Researcher: The target is a DUF2188 domain-containing protein from the Terrabacteria group.

Target sequence: MLSDMEYRADLYAAGDVYKDRERYYARNEVEAVDAARQLVVAHGLDHAVLYATDGNGHARRITKVGAEQ

Starting nanobody: QVQLQESGGGLVQPGGSLRLSCAASGFTISDDDMSWVRQAPGEGREWVSTIRKGSGRTYYADSVEGRFTIARDNVKNTLYLLMDSLKSDDTAVYYCARIRIGRGGRLRQYWGQGTQVTVSS

Backbone model:
Amino acid sequence: MLSDMEYRADLYAAGDVYKDRERYYARNEVEAVDAARQLVVAHGLDHAVLYATDGNGHARRITKVGAEQ
Amino acid sequence: QVQLQESGGGLVQPGGSLRLSCAASGFTISDDDMSWVRQAPGEGREWVSTIRKGSGRTYYADSVEGRFTIARDNVKNTLYLLMDSLKSDDTAVYYCARIRIGRGGRLRQYWGQGTQVTVSS
């Protein structure tokens, strides 16, 4: 049994151009947001949209994450 | 132990071409996102290009799109950056970077030592 929750970051270039997505585990939403920010910065992207996922194909939108936020 | 070793840099005239290589060991190169990042003297690091793990989807900074090509060779476990139509603004140290998210949401980045590209007339 995992204590971490699954998250999905959809990754975008400027102008909301979808580039890719990343799935990962984090202990809470604060860590999940931080990871999404680091992904955006590391890949030279504009932002991510972060979701919490339930393993059954359902996703709840959490927030938009930019490089500086 | 993870290691990244860049090579292929050098001095080239504007309009010229170079191929950079990054030999990887300690992991399978297609299992992680791989990027090229560059740093000009006195500047911060600038992302250049990424090839995504698995699928191999590629994307590029606007400043290099159409001129540079990122590729990987899974047999040789090597990442490439093919640079065409080089300009003086491309002068920088080029780094190969391995990027992954570990457990607990921790992003891990592994960097090579870099290879110098100098474009001068």

Modeller: All structures and outcomes here are computed predictions, plausible but unconfirmed by measurement.

Researcher: Binder D33 hydrogen-bonds to target H43 but lies near the target's E22, another negative charge. What does D33Y do?

Modeller: It ranks worse than the start. The model cannot place this mutant reliably, but losing the H43 bond may outweigh any relief from repulsion.

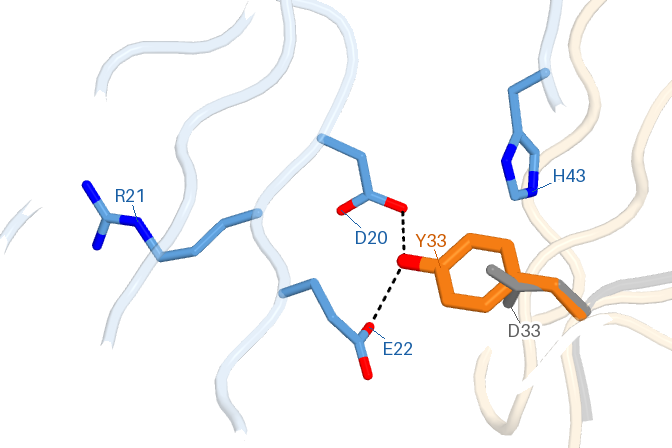
D33Y near target D20, R21, E22 and H43, with the old side chain gray, the new one orange and target residues blue. Dashes in these pictures mark polar contacts in a single prediction; a bond that most other predictions lack is treated as absent in the text.

Researcher: And a small side chain beside target H43, with D33S?

Modeller: That also comes out behind the start in the prediction, with no dependable placement. Bulk alone therefore seems unlikely to explain the tyrosine result.

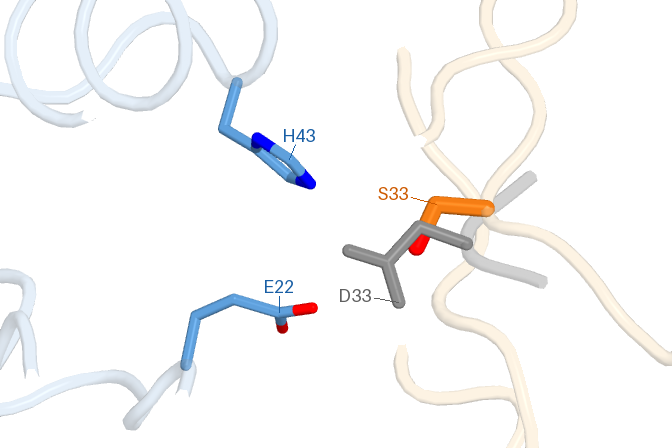
D33S beside target E22 and H43.

Researcher: What about Y59Q with G104Y? Y59 rests against target K19 and L45, while G104 grazes target D4, Y25, A26 and E31.

Modeller: The pair is less likely to bind, by the model. Its position is uncertain, so contacts cannot show which change matters.

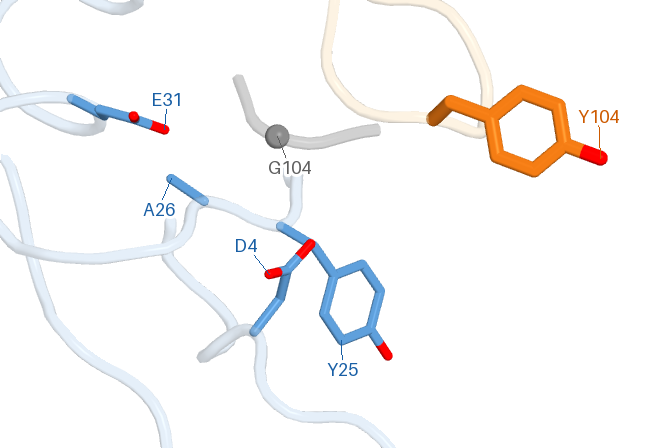
G104Y overlaid on the earlier pose, near target D4, Y25, A26 and E31.

Researcher: In CDR3, I99 sits against target A42. How does I99K fare?

Modeller: It ranks far worse and finds no convincing fit. A charged side chain probably suits that nonpolar contact poorly.

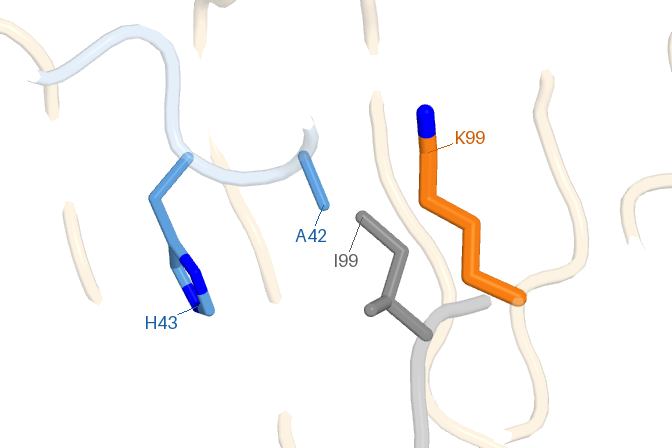
I99K beside target A42 and H43.

Researcher: Suppose D33E lengthens the acid at target H43, while R103G removes a side chain that brushes target D4?

Modeller: The modelled interaction gets weaker, and the arrangement is unresolved. Keeping the charge at 33 may not suffice, although R103G could also be responsible.

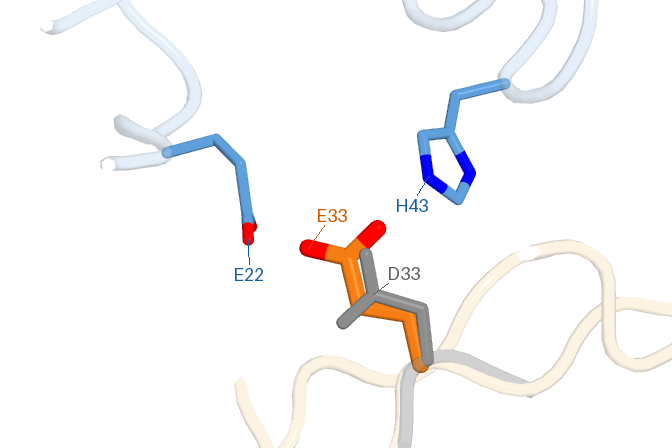
D33E overlaid on the earlier pose, with target E22 and H43.

Researcher: R52 forms salt bridges with target D20 and E22 and bonds to the target's R21 backbone. What if R52N accompanies Y59T, which replaces the ring against target K19 and L45?

Modeller: This mutant ranks worse, so the start remains the running best. There is no trustworthy pose, though asparagine cannot make salt bridges, which plausibly contributes.

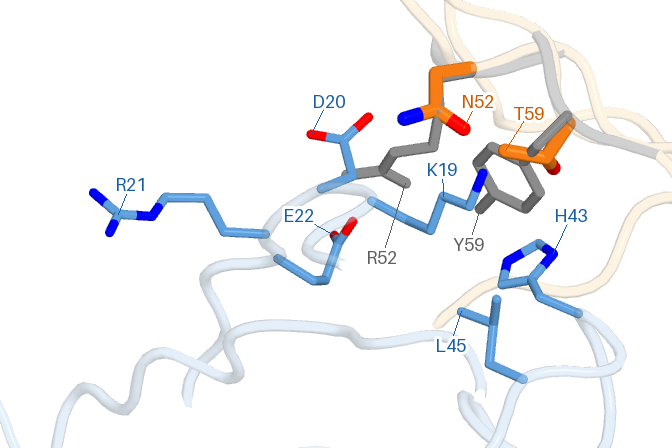
R52N and Y59T overlaid on the earlier pose, near target K19, D20, E22 and L45.

Researcher: How about R57K with I101R? R57 touches target D20 and bonds to the target's K19 backbone, and I101 lies against target Y24 and L39.

Modeller: Together they come out ahead in the prediction and become the running best. K57 keeps those contacts and adds a salt bridge to target D20, while R101 bridges to target E22 and still meets Y24. Binder L107 gains a backbone hydrogen bond to target Q38, and R52 loses its bond to target R21. Pairing with the acids probably helps, but neither change is isolated.

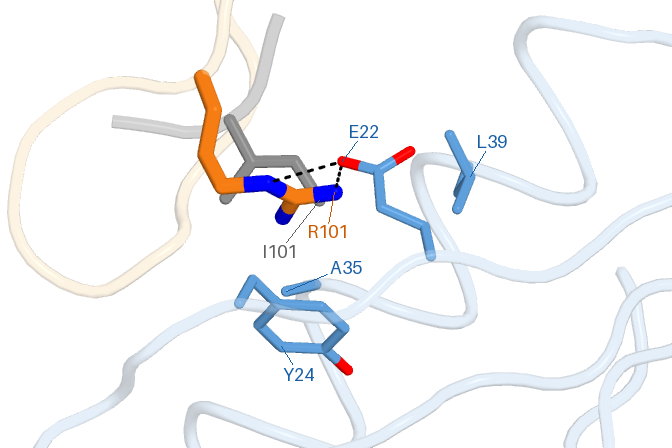
I101R among target E22, Y24, A35 and L39.

Researcher: From there, what do D33T and G105W do? D33 holds target H43, and G105 pairs backbone to backbone with target Y25.

Modeller: Binding becomes far less likely, by the model, and no reliable complex emerges. Tryptophan may crowd the backbone pairing, or the missing aspartate may be the cost.

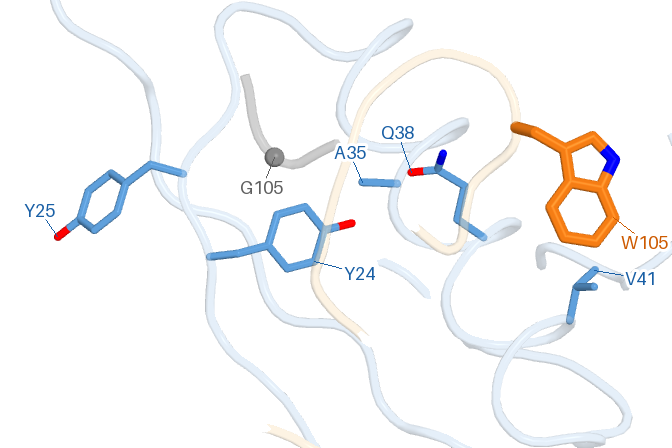
G105W overlaid on the earlier pose, near target Y24, Y25, A35 and Q38.

Researcher: S55 in CDR2 only skims target D20. What happens with S55G?

Modeller: It ranks better and is carried forward. G55 has no lasting target contact, and K57 loses its bond to the target's K19 backbone, so contacts do not explain the gain. Glycine might ease the loop's turn.

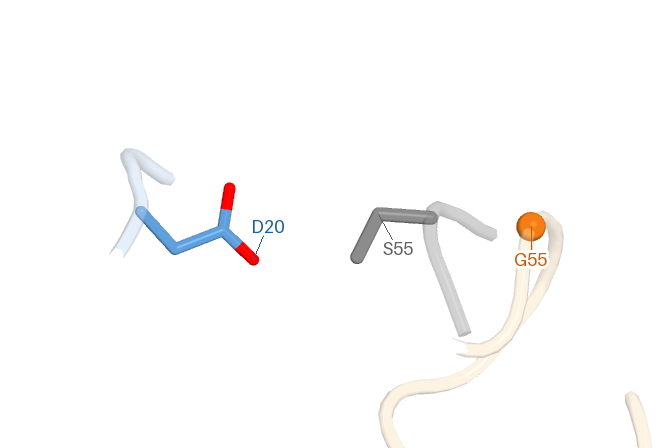
S55G near target D20.

Researcher: R101I gives up the arginine at target E22 and Y24, while L107F replaces the leucine against target Q38 and L39. How does that combination do?

Modeller: The modelled interaction gets stronger, making this the running best. I101 meets target Y24 and A35, and F107 covers target Q38, L39 and A42, though without leucine's backbone bond. The binder's G104 backbone now bonds to target D4 and R27, R52 regains target R21, and Y59 loses a contact with target H43. Since this undoes I101R, the earlier bridge looks dispensable. Broader nonpolar contact and a better seated CDR3 may explain the pair's gain.

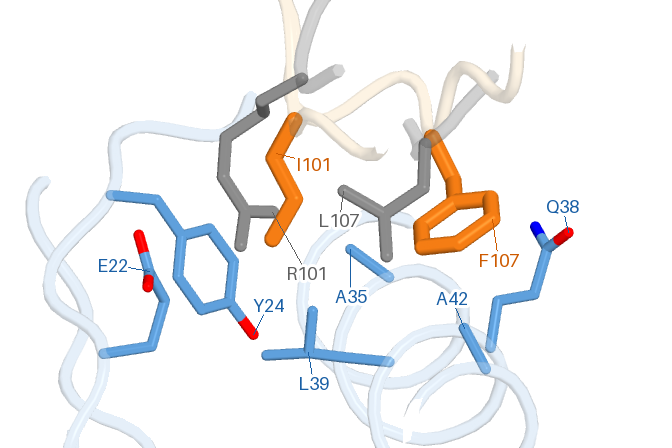
L107F and R101I with target Y24, A35, Q38, L39 and A42.

Researcher: What about K57N with Y59E? K57 bridges to target D20, and Y59 leans on target K19.

Modeller: They fall far behind in the prediction, without a settled pose. Removing a positive charge and adding a negative one probably sits badly near the target's acids.

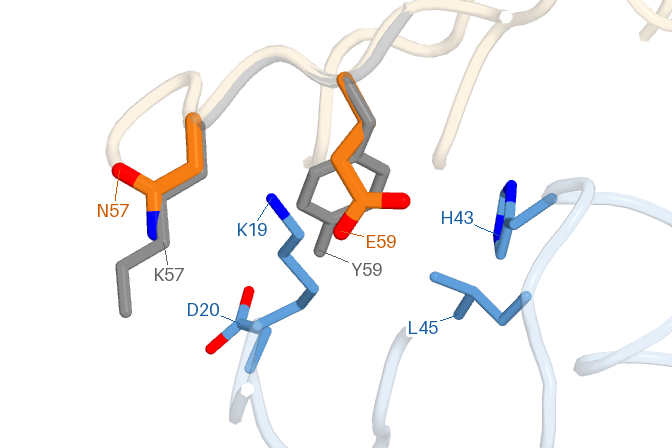
K57N and Y59E overlaid on the earlier pose, near target K19, D20, H43 and L45.

Researcher: G102 has only faint contact with target Y25, as R103 does with target D4. What comes of G102P with R103L?

Modeller: The mutant ranks far worse. P102 makes no steady contact, and although L103 reaches target Y25 and I101 reaches target L39, G104 loses its backbone bond to target R27. Proline may restrict a shape the loop needs, but its effect is not separated from leucine's.

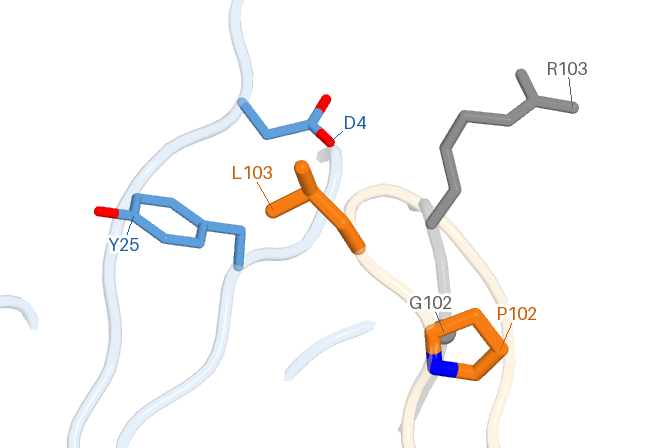
R103L and G102P near target D4 and Y25.

Researcher: And I101L with F107K? I101 contacts target Y24 and A35, and F107 lies across target Q38, L39 and A42.

Modeller: The modelled interaction gets much weaker, with no credible placement. Lysine is probably a poor substitute for a ring on this largely nonpolar helix face, and leucine's different branching may also matter.

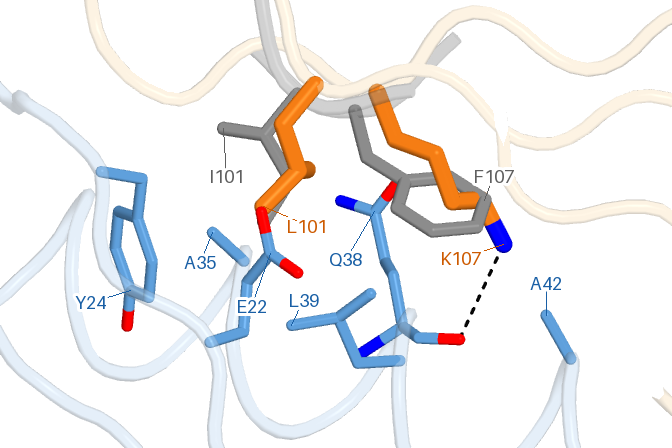
I101L and F107K with target Y24, A35, Q38, L39 and A42.

Researcher: What if D33S and K57R replace the partners of target H43 and D20?

Modeller: That ranks far worse than the running best. S33 has no stable contact, and R57 bonds to the target's K19 backbone instead of bridging to D20. Binder I99 also loses target A42, while I101 gains target L39. Both lost polar contacts may count, and arginine seems not to stand in for lysine here.

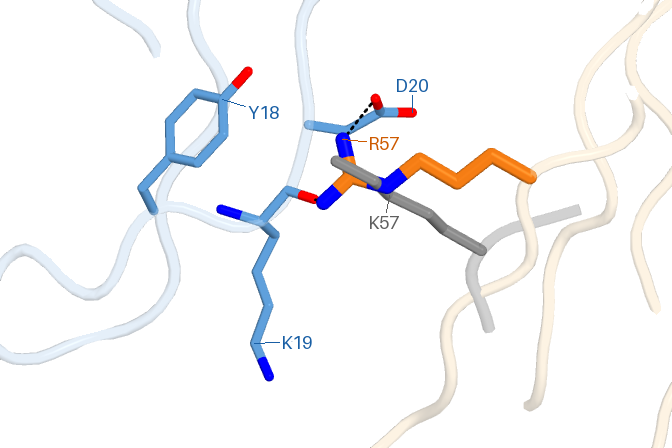
K57R near target Y18, K19 and D20.

Researcher: How does K57Y alone fare, replacing the lysine paired with target D20?

Modeller: It comes out behind in the prediction. Tyrosine still touches D20 but cannot form the salt bridge, suggesting that charge matters beyond simple contact.

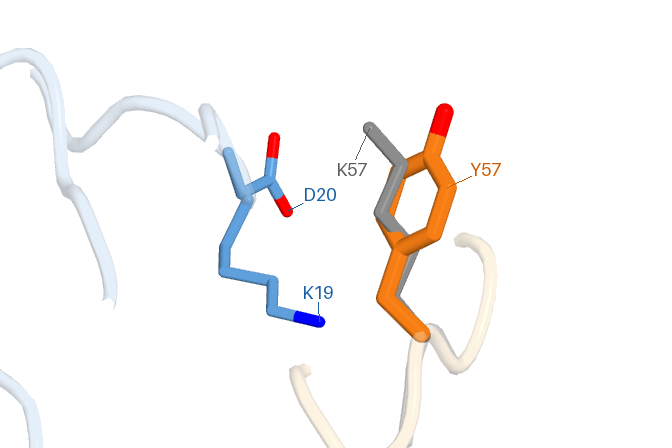
K57Y beside target K19 and D20.

Researcher: Take D33H with Y59R, where the old residues meet target H43 and K19 respectively. What follows?

Modeller: By the model, it is far less likely to bind. H33 bonds to target E22, while R59 bonds to target H43 and touches L45. Binder K57 loses target D20 altogether, so the new bonds apparently fail to repay those displaced.

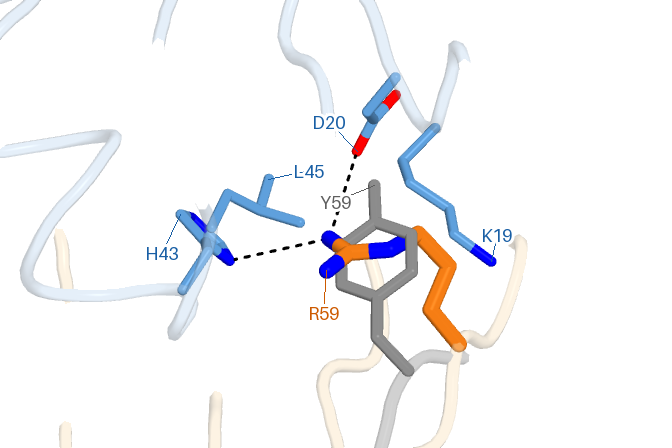
Y59R among target K19, D20, H43 and L45.

Researcher: And Y59R with G104D? That alters the ring on target K19 and the glycine bonded to target D4 and R27.

Modeller: It lands far behind in the prediction. The binder shifts, with R59 bonding to the backbone of target H43 and G44, and D104 merely brushing target Y25. Target H43 loses its packing with binder D33 and its bond to binder T50. Contacts gained elsewhere seem not to compensate.

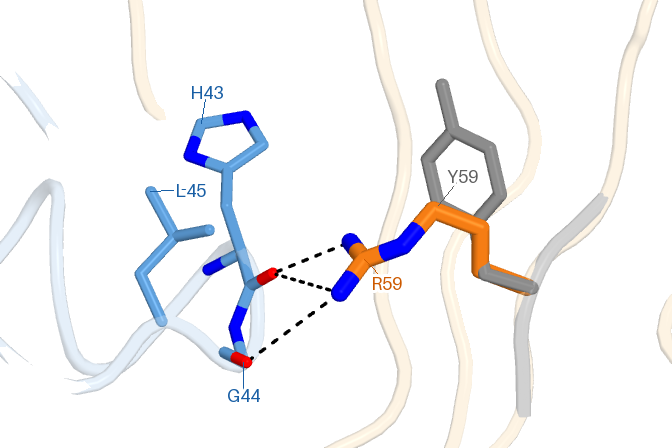
Y59R near target H43, G44 and L45, with the old binder overlaid on the new pose.

Researcher: What about Y59K with G105I, changing the residues at target K19 and the target's Y25 backbone?

Modeller: This ranks far worse. K59 bridges to target D20 and I105 keeps the backbone bond, but the pose moves, and binder D33 and T50 both lose their hydrogen bonds to target H43. That disruption probably outweighs the new bridge.

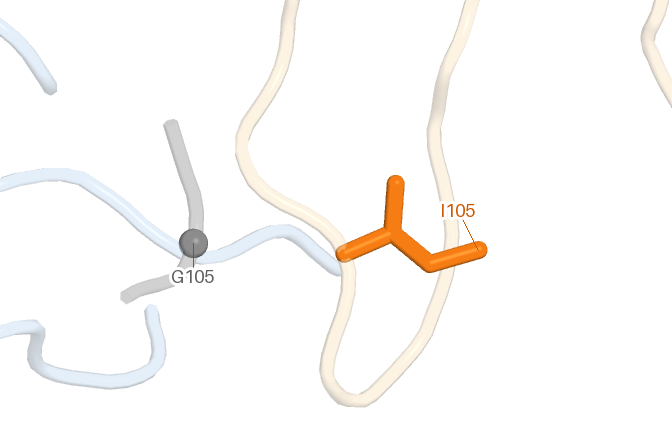
G105I, with the old binder overlaid on the new pose.

Researcher: Which design is best overall?

Modeller: The one carrying S55G, R57K and L107F, with isoleucine restored at 101. It ranks far better than the start, and its interface is predicted with confidence.

Final sequence: QVQLQESGGGLVQPGGSLRLSCAASGFTISDDDMSWVRQAPGEGREWVSTIRKGGGKTYYADSVEGRFTIARDNVKNTLYLLMDSLKSDDTAVYYCARIRIGRGGRFRQYWGQGTQVTVSS

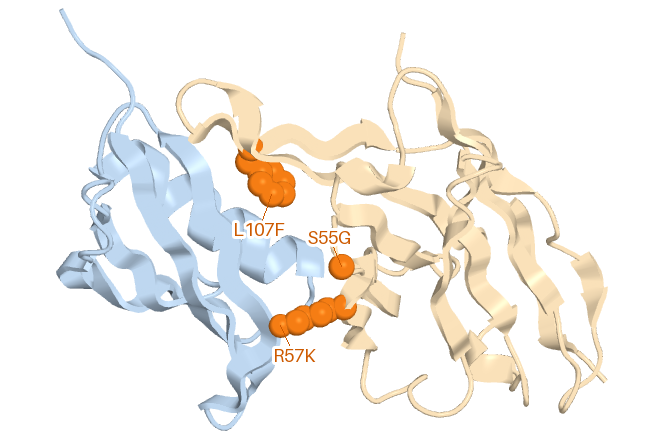
The final complex, with the target pale blue, the binder pale orange and side chains differing from the start as orange spheres.

Researcher: So what does this target want from a binder?

Modeller: The predictions favor positive side chains facing target D20 and E22, supplied by R52, K53 and a lysine at 57. They favor keeping D33 and T50 hydrogen-bonded to target H43, with W47 alongside and Y59 against target K19. Every mutant replacing D33 or Y59 ranks lower, though Y59 never changes alone.

The target's helix face and nearby Y24 suit nonpolar side chains, here binder I99, I101 and aromatic F107. Glycine is favored at binder position 55, and probably at 102, 104 and 105, where CDR3 runs along the target's backbone. The predictions argue against lysine in the nonpolar patch, bulky or rigid replacements for those CDR3 glycines, and new polar contacts that cost the existing ones at target H43 or D20.